The starting design was a 123-residue nanobody (VHH) modelled against a head decoration protein from Hyphomicrobiales. Residues are numbered sequentially along each chain, without an antibody numbering scheme.

Target: MTAADTPTAAIARLEGALARRGETVTIRRYTAATGTPRPKTDVAGIKAHVRAVRADELVGSITQNDSKVIMSPTGISALLPLRKGDKVLVADAEKNVEFASHIRVQDVLVRIELTVTG

Starting design: QVQLQESGGGLVQPGGSLRLSCAASGDTDSIKVVGWYRQAPGHQRELVAVKVSEDFALYTESVKGRFTISRDNARKMVYLQMNSLKPEDTAVYYCNAVARNPYGGPDDYDDYWGQGTQVTVSS

Predicted starting complex, target first:
Amino acid sequence: MTAADTPTAAIARLEGALARRGETVTIRRYTAATGTPRPKTDVAGIKAHVRAVRADELVGSITQNDSKVIMSPTGISALLPLRKGDKVLVADAEKNVEFASHIRVQDVLVRIELTVTG
Amino acid sequence: QVQLQESGGGLVQPGGSLRLSCAASGDTDSIKVVGWYRQAPGHQRELVAVKVSEDFALYTESVKGRFTISRDNARKMVYLQMNSLKPEDTAVYYCNAVARNPYGGPDDYDDYWGQGTQVTVSS
Repeated sequence: MTAADTPTAAIARLEGALARRGETVTIRRYTAATGTPRPKTDVAGIKAHVRAVRADELVGSITQNDSKVIMSPTGISALLPLRKGDKVLVADAEKNVEFASHIRVQDVLVRIELTVTG
Repeated sequence: QVQLQESGGGLVQPGGSLRLSCAASGDTDSIKVVGWYRQAPGHQRELVAVKVSEDFALYTESVKGRFTISRDNARKMVYLQMNSLKPEDTAVYYCNAVARNPYGGPDDYDDYWGQGTQVTVSS
């Protein structure tokens, strides 16, 4: 029921699915090009669904070794919009954001889908 | 089943404030997400605000910084504090709740709506 979903229903379904089946990730943005260590902002405790890229999602340089990371905007507003160059820590492994899709329902951001490499 | 009843609408001058209330009854423990929508004459119903969790809410851009959604689970109330009101805020405001369907799977949710309360902003 995607075409008829309200923003509240879309958010509820996503938040419920992430609470039940999501894994905890950290969103990282480096704030300078150099440093020892490089300065960065981390937002930890973000629930996300992490899966392999599907065959019908293989475009350009994306391979089956790459992942989709699906999350809600809950808790991440300080870093929105997410963008290429941001990082996602999945099981403590730092992945590179290559694509970020910000999905809106009735002009409200309800879902973020990242394609990550690494 | 969930029932929602709005109150607090009225006539207010531009720049004024109103607080809308929404009383929830029935199976309120099943409610997961609450929101406020509005509908002006000749327009589709549009989202105003969503309370996603205790610490997180989303707003449509035109009300950001002026409106605040809140939820009091103990009193079964949802509120919309509306400040710095403008004539373009004139609409019927609807309370919305999304609740788990007790007869469905874990991803089955139902929408519930109040009857609406009129807010009119004019000089």

The nanobody lay along a helix near the target's N-terminus. Binder Tyr37 and Asn96 hydrogen-bonded to target Thr8, while binder Val33, Leu47, Val50, Val52 and Val98 covered the helix face from Pro7 to Glu15. In CDR2, Phe56 rested on the target's Pro73–Thr74 loop, and Leu58 lay against Pro73 and Val108. Farther along the helix, CDR3 met target Arg20 through Pro106 and a salt bridge from Asp107, and binder Tyr109 leaned on Ala12 and Arg13.

All structures and outcomes here are computed, with predictions rather than assays deciding each verdict. Each mutant was made from, and compared with, the best design so far, called the baseline.

## Mutant 1: V33F/Y109E

V33F/Y109E was predicted to be strongly deleterious, and the starting design remained the baseline. The mutant could not be placed reliably on the target, so only the old contacts offer clues. Binder Val33 in CDR1 had sat against target Thr8 and Ala12, where a phenyl ring may not fit. Glutamate at binder position 109 might have paired with target Arg13, but it removed the ring that had covered Ala12 and Arg13.

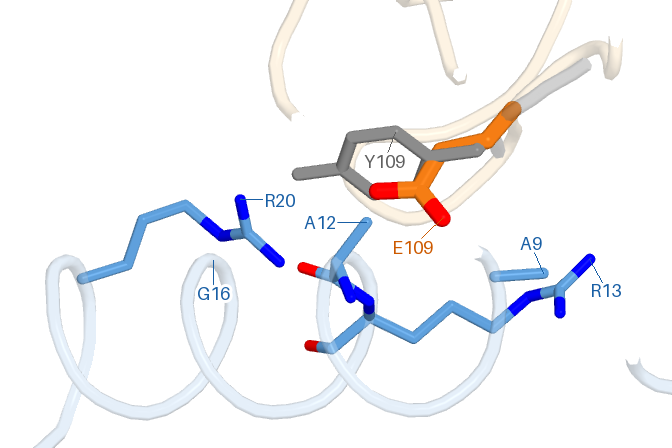
Y109E near target Ala12, Arg13 and Arg20, with the mutant laid onto the earlier pose, the old side chain gray, the new one orange and target residues blue. Dashes in these pictures mark polar contacts in a single prediction; some don't hold up in repeat predictions, and the text doesn't count them.

## Mutant 2: F56K/L58I

With F56K/L58I, binding was predicted to diminish sharply, and no dependable complex emerged. Lysine put a flexible, charged side chain where binder Phe56 had covered target Pro73 and Thr74. Isoleucine kept position 58 hydrophobic but branches closer to the backbone, which may have spoiled the fit against target Val108. Either could have been responsible, and neither was kept.

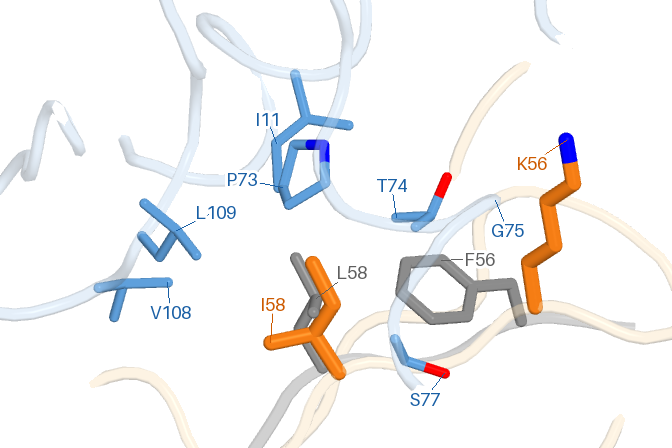
F56K and L58I beside target Pro73, Thr74 and Val108.

## Mutant 3: N96D/D111E

The CDR3 pair N96D/D111E was predicted to be beneficial. Binder Asp96 preserved the hydrogen bond to target Thr8 and nestled more closely against it. Asp111 had only grazed target Thr6, Thr8 and Ala9, whereas the longer Glu111 reached Thr6 and hydrogen-bonded to it. Carboxylates are good acceptors for threonine hydroxyls and generally suit the N-terminal end of a helix, which may explain the gain. Nearby, binder Val33 picked up target Ile11, while Val50 lost contact with Thr8. Both substitutions entered the baseline.

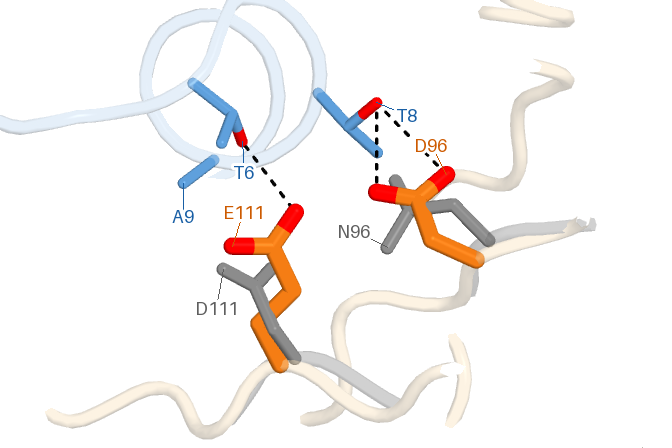
N96D and D111E with target Thr6, Thr8 and Ala9.

## Mutant 4: V33A/L58M/D96R

V33A/L58M/D96R was expected to be a far weaker binder and was discarded. Its position on the target was uncertain. Alanine trimmed a binder side chain that had touched target Thr8, Ile11 and Ala12, and methionine replaced the leucine now lying against Ile11 and Val108. Arginine at position 96 is a plausible culprit, since it put a long cation in place of Thr8's compact acceptor, but it was not tested alone.

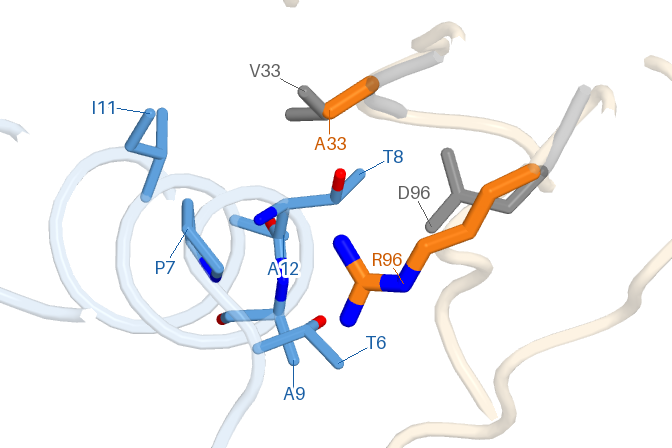
V33A and D96R near target Thr8, Ile11 and Ala12, with the mutant laid onto the earlier pose.

## Mutant 5: G35F/L58W

G35F/L58W was predicted to be very harmful, and it too lacked a trustworthy binding mode. Binder Gly35 had just brushed target Thr8, so a phenylalanine there may have crowded the threonine and its hydrogen-bonding partners. Tryptophan likewise demanded much more room than binder Leu58 beside target Ile11 and Val108. The baseline did not change.

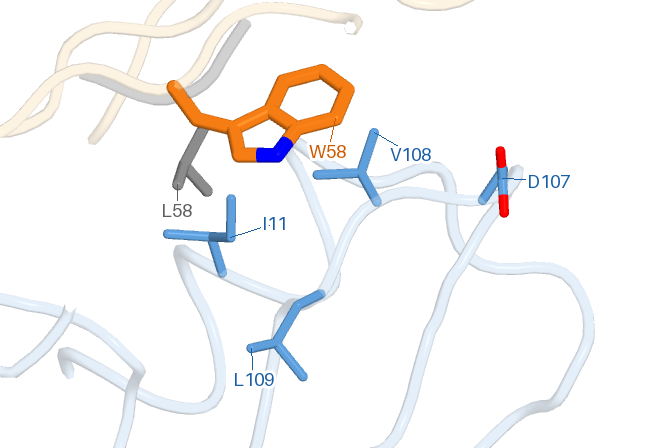
L58W near target Ile11 and Val108, with the mutant laid onto the earlier pose.

## Mutant 6: S53T/A57S

The CDR2 substitutions S53T/A57S were predicted to boost binding, and both were carried forward. Neither original residue had made steady contact with the target. Afterwards, binder Thr53 only skimmed target Thr74, and Ser57 still made no lasting contact. The contacts do not explain the gain, though an effect on the shape of CDR2 is possible.

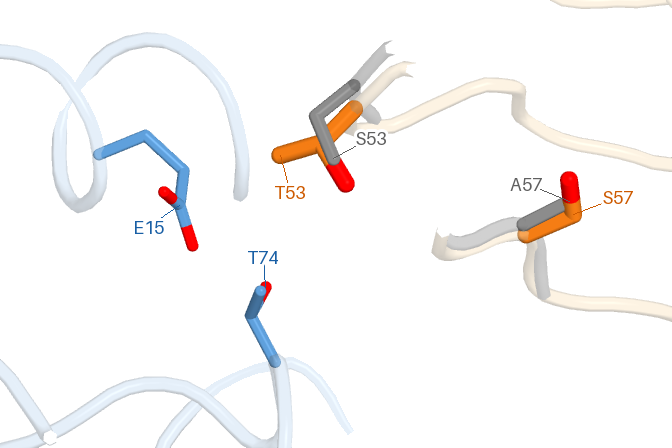
S53T and A57S with target Glu15 and Thr74.

## Mutant 7: F56V/P106A/Y109T

F56V/P106A/Y109T was predicted to be deleterious and was dropped. Binder Val56 still touched target Thr74 but no longer reached Pro73. Binder Ala106 stayed against target Arg20, though without the backbone hydrogen bond that Pro106 had made, and Thr109 lost the tyrosine's contact with target Arg13. All three side chains had shrunk, and the thinner coverage at both ends of the interface probably added up.

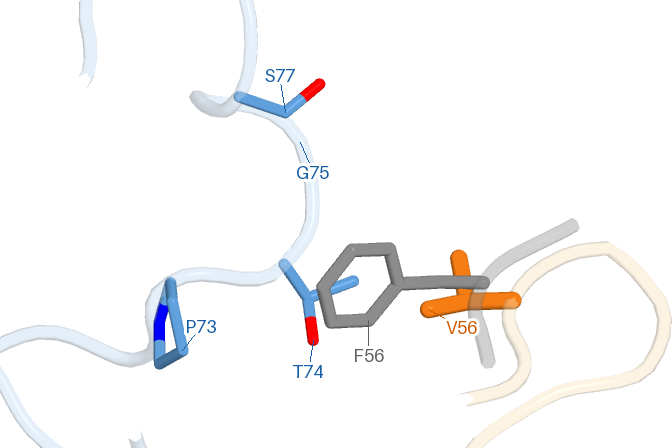
F56V beside target Pro73 and Thr74.

## Mutant 8: V50I/F56L/Y109F

V50I/F56L/Y109F was predicted to be neutral, so the baseline stayed. Binder Val50, which was touching target Thr8 again in the baseline, became an isoleucine that met Pro7 and Ile11 instead. Binder Leu56 covered both Pro73 and Thr74, as phenylalanine had, and Phe109 kept Arg13 while adding Ala12. Unless opposing effects cancelled, neither the ring at position 56 nor the hydroxyl at position 109 was essential.

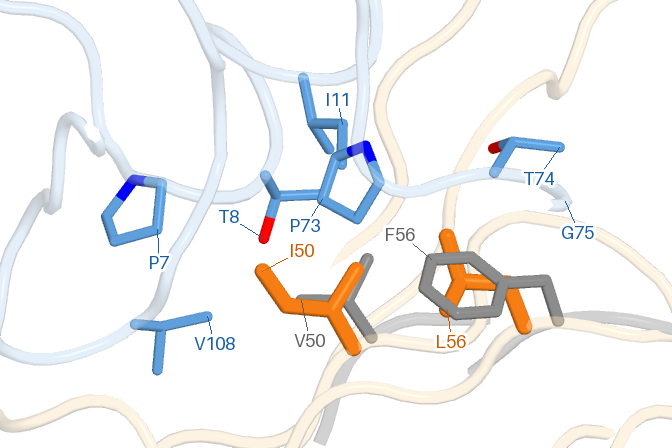
V50I and F56L near target Pro7, Ile11, Pro73 and Thr74.

## Mutant 9: D96V/E111I

A large loss of binding was predicted for D96V/E111I, which was not kept. Binder Val96 made only glancing contact with target Thr8, and Ile111 lay against Ala3 and Thr6. Neither side chain can hydrogen-bond, so the bonds these positions had made to Thr8 and Thr6 disappeared. Elsewhere, binder Leu58 gained Pro73 and Val33 lost Ile11. With only these two positions changed, the result suggested that the start of the helix needs polar partners more than added hydrophobic surface.

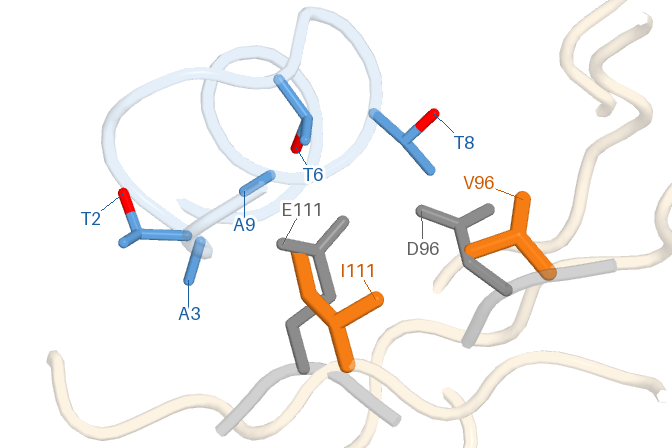
D96V and E111I near target Ala3, Thr6 and Thr8.

## Mutant 10: V33L/T53S

V33L/T53S was expected to be a weaker binder, and the baseline stood. Binder Leu33 touched the same target residues as valine, namely Thr8, Ile11 and Ala12, and Ser53 brushed Thr74 as threonine had. The contacts therefore give no explanation. Leucine may have fitted the helix less well, or the return to serine may have undone part of the gain in mutant 6.

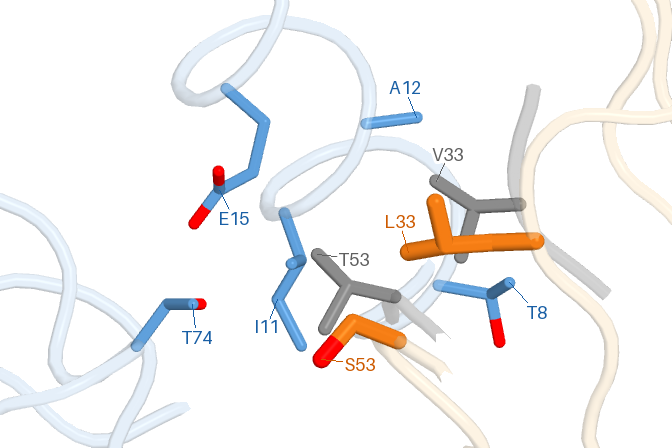
V33L and T53S with target Thr8, Ile11, Ala12 and Thr74.

## Mutant 11: V52N/F56V/D96G

The triple substitution V52N/F56V/D96G was predicted to be severely harmful and was set aside. No convincing complex was obtained. Asparagine put a polar amide where binder Val52 had met target Ile11 and Glu15, valine shortened the side chain over Pro73 and Thr74, and glycine removed the carboxylate that had bonded to Thr8. Their separate costs could not be resolved.

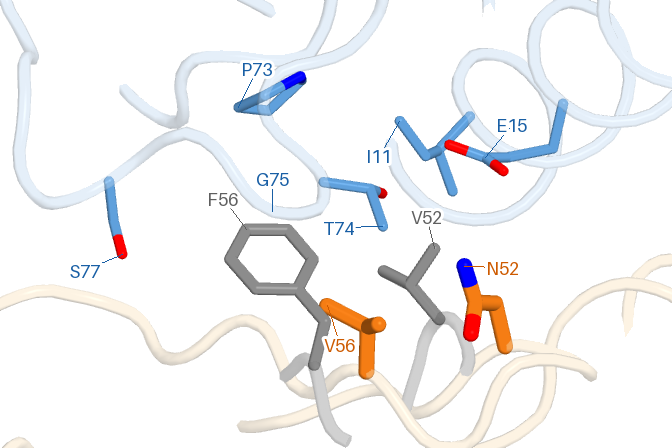
V52N and F56V near target Ile11, Glu15, Pro73 and Thr74, with the mutant laid onto the earlier pose.

## Mutant 12: V50L/F56L/P106A

V50L/F56L/P106A was predicted to be helpful and became the baseline. Binder Leu50 kept valine's contact with target Thr8 and extended to Pro7. Leu56 again spanned Pro73 and Thr74. Ala106 stayed against Arg20 and this time retained the backbone hydrogen bond, so P106A need not break it. Framework Leu47 also gained contact with target Gln106. Better filling beside Pro7 and Thr8 is a reasonable explanation, although V50L was never isolated.

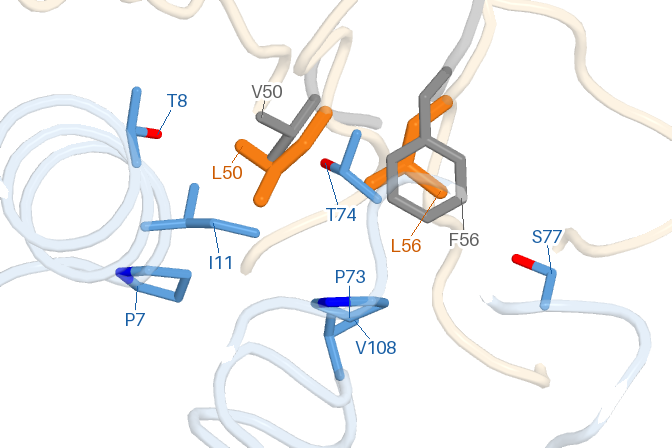
V50L and F56L with target Pro7, Thr8, Pro73 and Thr74.

## Mutant 13: L50H/D96T/V98Q

Binding was predicted to fall steeply with L50H/D96T/V98Q, which had no well-defined placement and was rejected. All three binder positions had bordered target Thr8. Histidine and glutamine brought polar groups where Leu50 had also covered Pro7 and Val98 had covered Ala9 and Ala12. Threonine can hydrogen-bond, but it lacks the charge and reach of Asp96. Together they probably disrupted the close fit around Thr8.

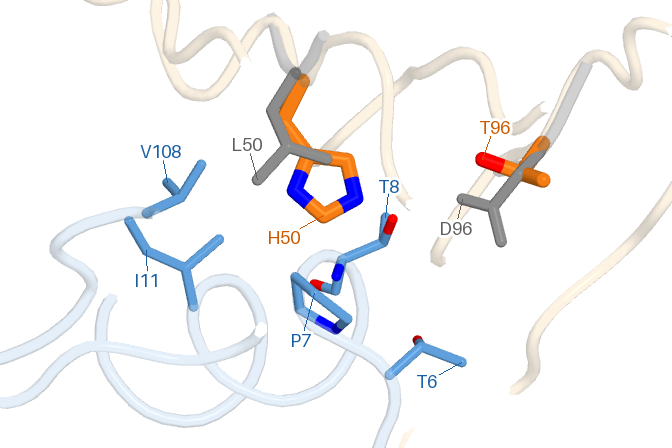
L50H and D96T near target Pro7 and Thr8, with the mutant laid onto the earlier pose.

## Mutant 14: L50N/T53I/L58Q

L50N/T53I/L58Q was predicted to diminish binding, leaving the baseline in place. Binder Asn50 only skirted target Pro7, Thr8, Ile11 and Val108, and Ile53 lost threonine's faint contacts with Glu15 and Thr74. Gln58 kept Val108 and added Leu109, hydrogen-bonding to its backbone.

Other contacts shifted too. Binder Tyr37 reached target Thr6, and binder Asp55 met Thr74 and bonded to the Gly75 backbone. However, Val52 came away from Ile11 and Glu15, and Leu56 from Thr74. The new hydrogen bonds apparently did not repay the loss of nonpolar contact.

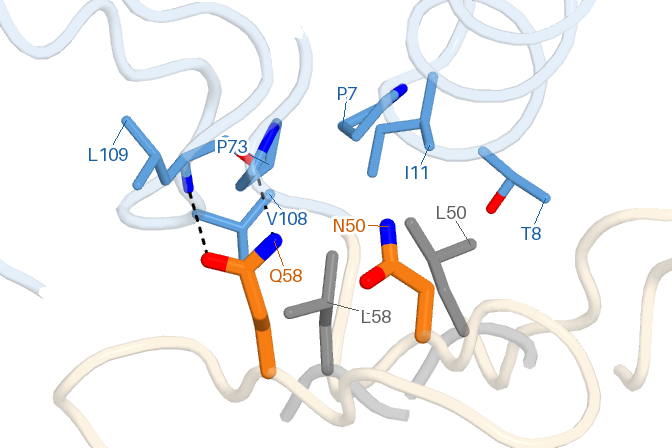
L50N and L58Q near target Pro7, Ile11, Val108 and Leu109.

## Mutant 15: L50F/R100E

L50F/R100E was predicted to be highly deleterious and was not adopted. Binder Phe50 touched target Pro7, Ile11, Val108 and Val110 but gave up Thr8, and binder Leu47 lost Gln106. Binder Arg100 had sat close to the like-charged target Arg20, yet glutamate in its place made no steady contact and so gained no salt bridge. The phenyl ring may have been too bulky despite its wider reach, though R100E could also have contributed.

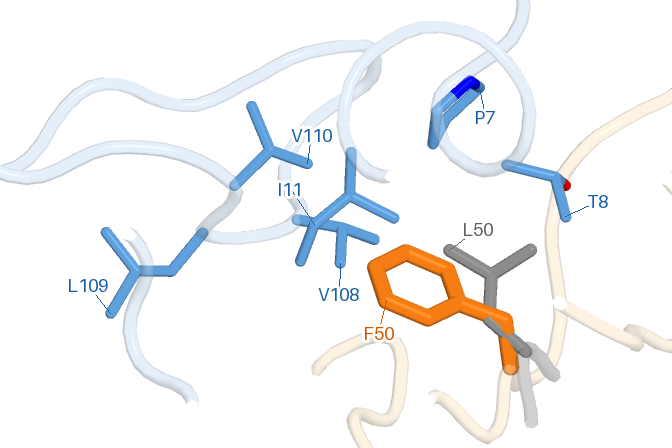
L50F among target Pro7, Ile11, Val108 and Val110.

## The resulting design

The best design was mutant 12, which carried V50L/S53T/F56L/A57S/N96D/P106A/D111E relative to the start. It was expected to be a far stronger binder than the starting design, although its modelled interface was only moderately confident.

Final design: QVQLQESGGGLVQPGGSLRLSCAASGDTDSIKVVGWYRQAPGHQRELVALKVTEDLSLYTESVKGRFTISRDNARKMVYLQMNSLKPEDTAVYYCDAVARNPYGGADDYDEYWGQGTQVTVSS

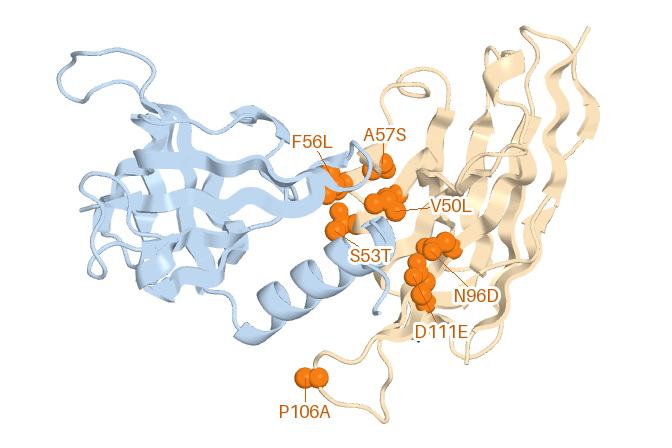
The final complex, with the target pale blue, the binder pale orange and side chains that differ from the start as orange spheres.

## What this target wants

The predictions favored hydrogen-bonding partners at the start of the target helix: binder Tyr37 and Asp96 for Thr8, and Glu111 for Thr6. Every mutant that replaced Asp96 was predicted to bind far more weakly, though each carried other substitutions too.

Around that polar anchor, they favored medium-sized aliphatic side chains. Binder Val33, Val52 and Val98 covered the helix, Leu50 lay against Pro7 and Thr8, and Leu47 and Leu58 met Val108. Position 56 did best with leucine or phenylalanine, each long enough to span Pro73 and Thr74. Thr53 and Ser57 were favored as a pair, for reasons that remained unclear.

Farther along the helix, the favored designs kept an aromatic residue at binder position 109 against target Arg13. Arg20 was held by a salt bridge from Asp107, which was never varied, and by a backbone hydrogen bond from proline or alanine at position 106.

The predictions argued against aromatic bulk at binder positions 33, 35, 50 and 58, polar residues at 50, 52 and 98, valine or lysine at 56, and hydrophobic replacements for the acidic pair at 96 and 111. Because substitutions always came in groups, these are patterns across mutants rather than isolated effects.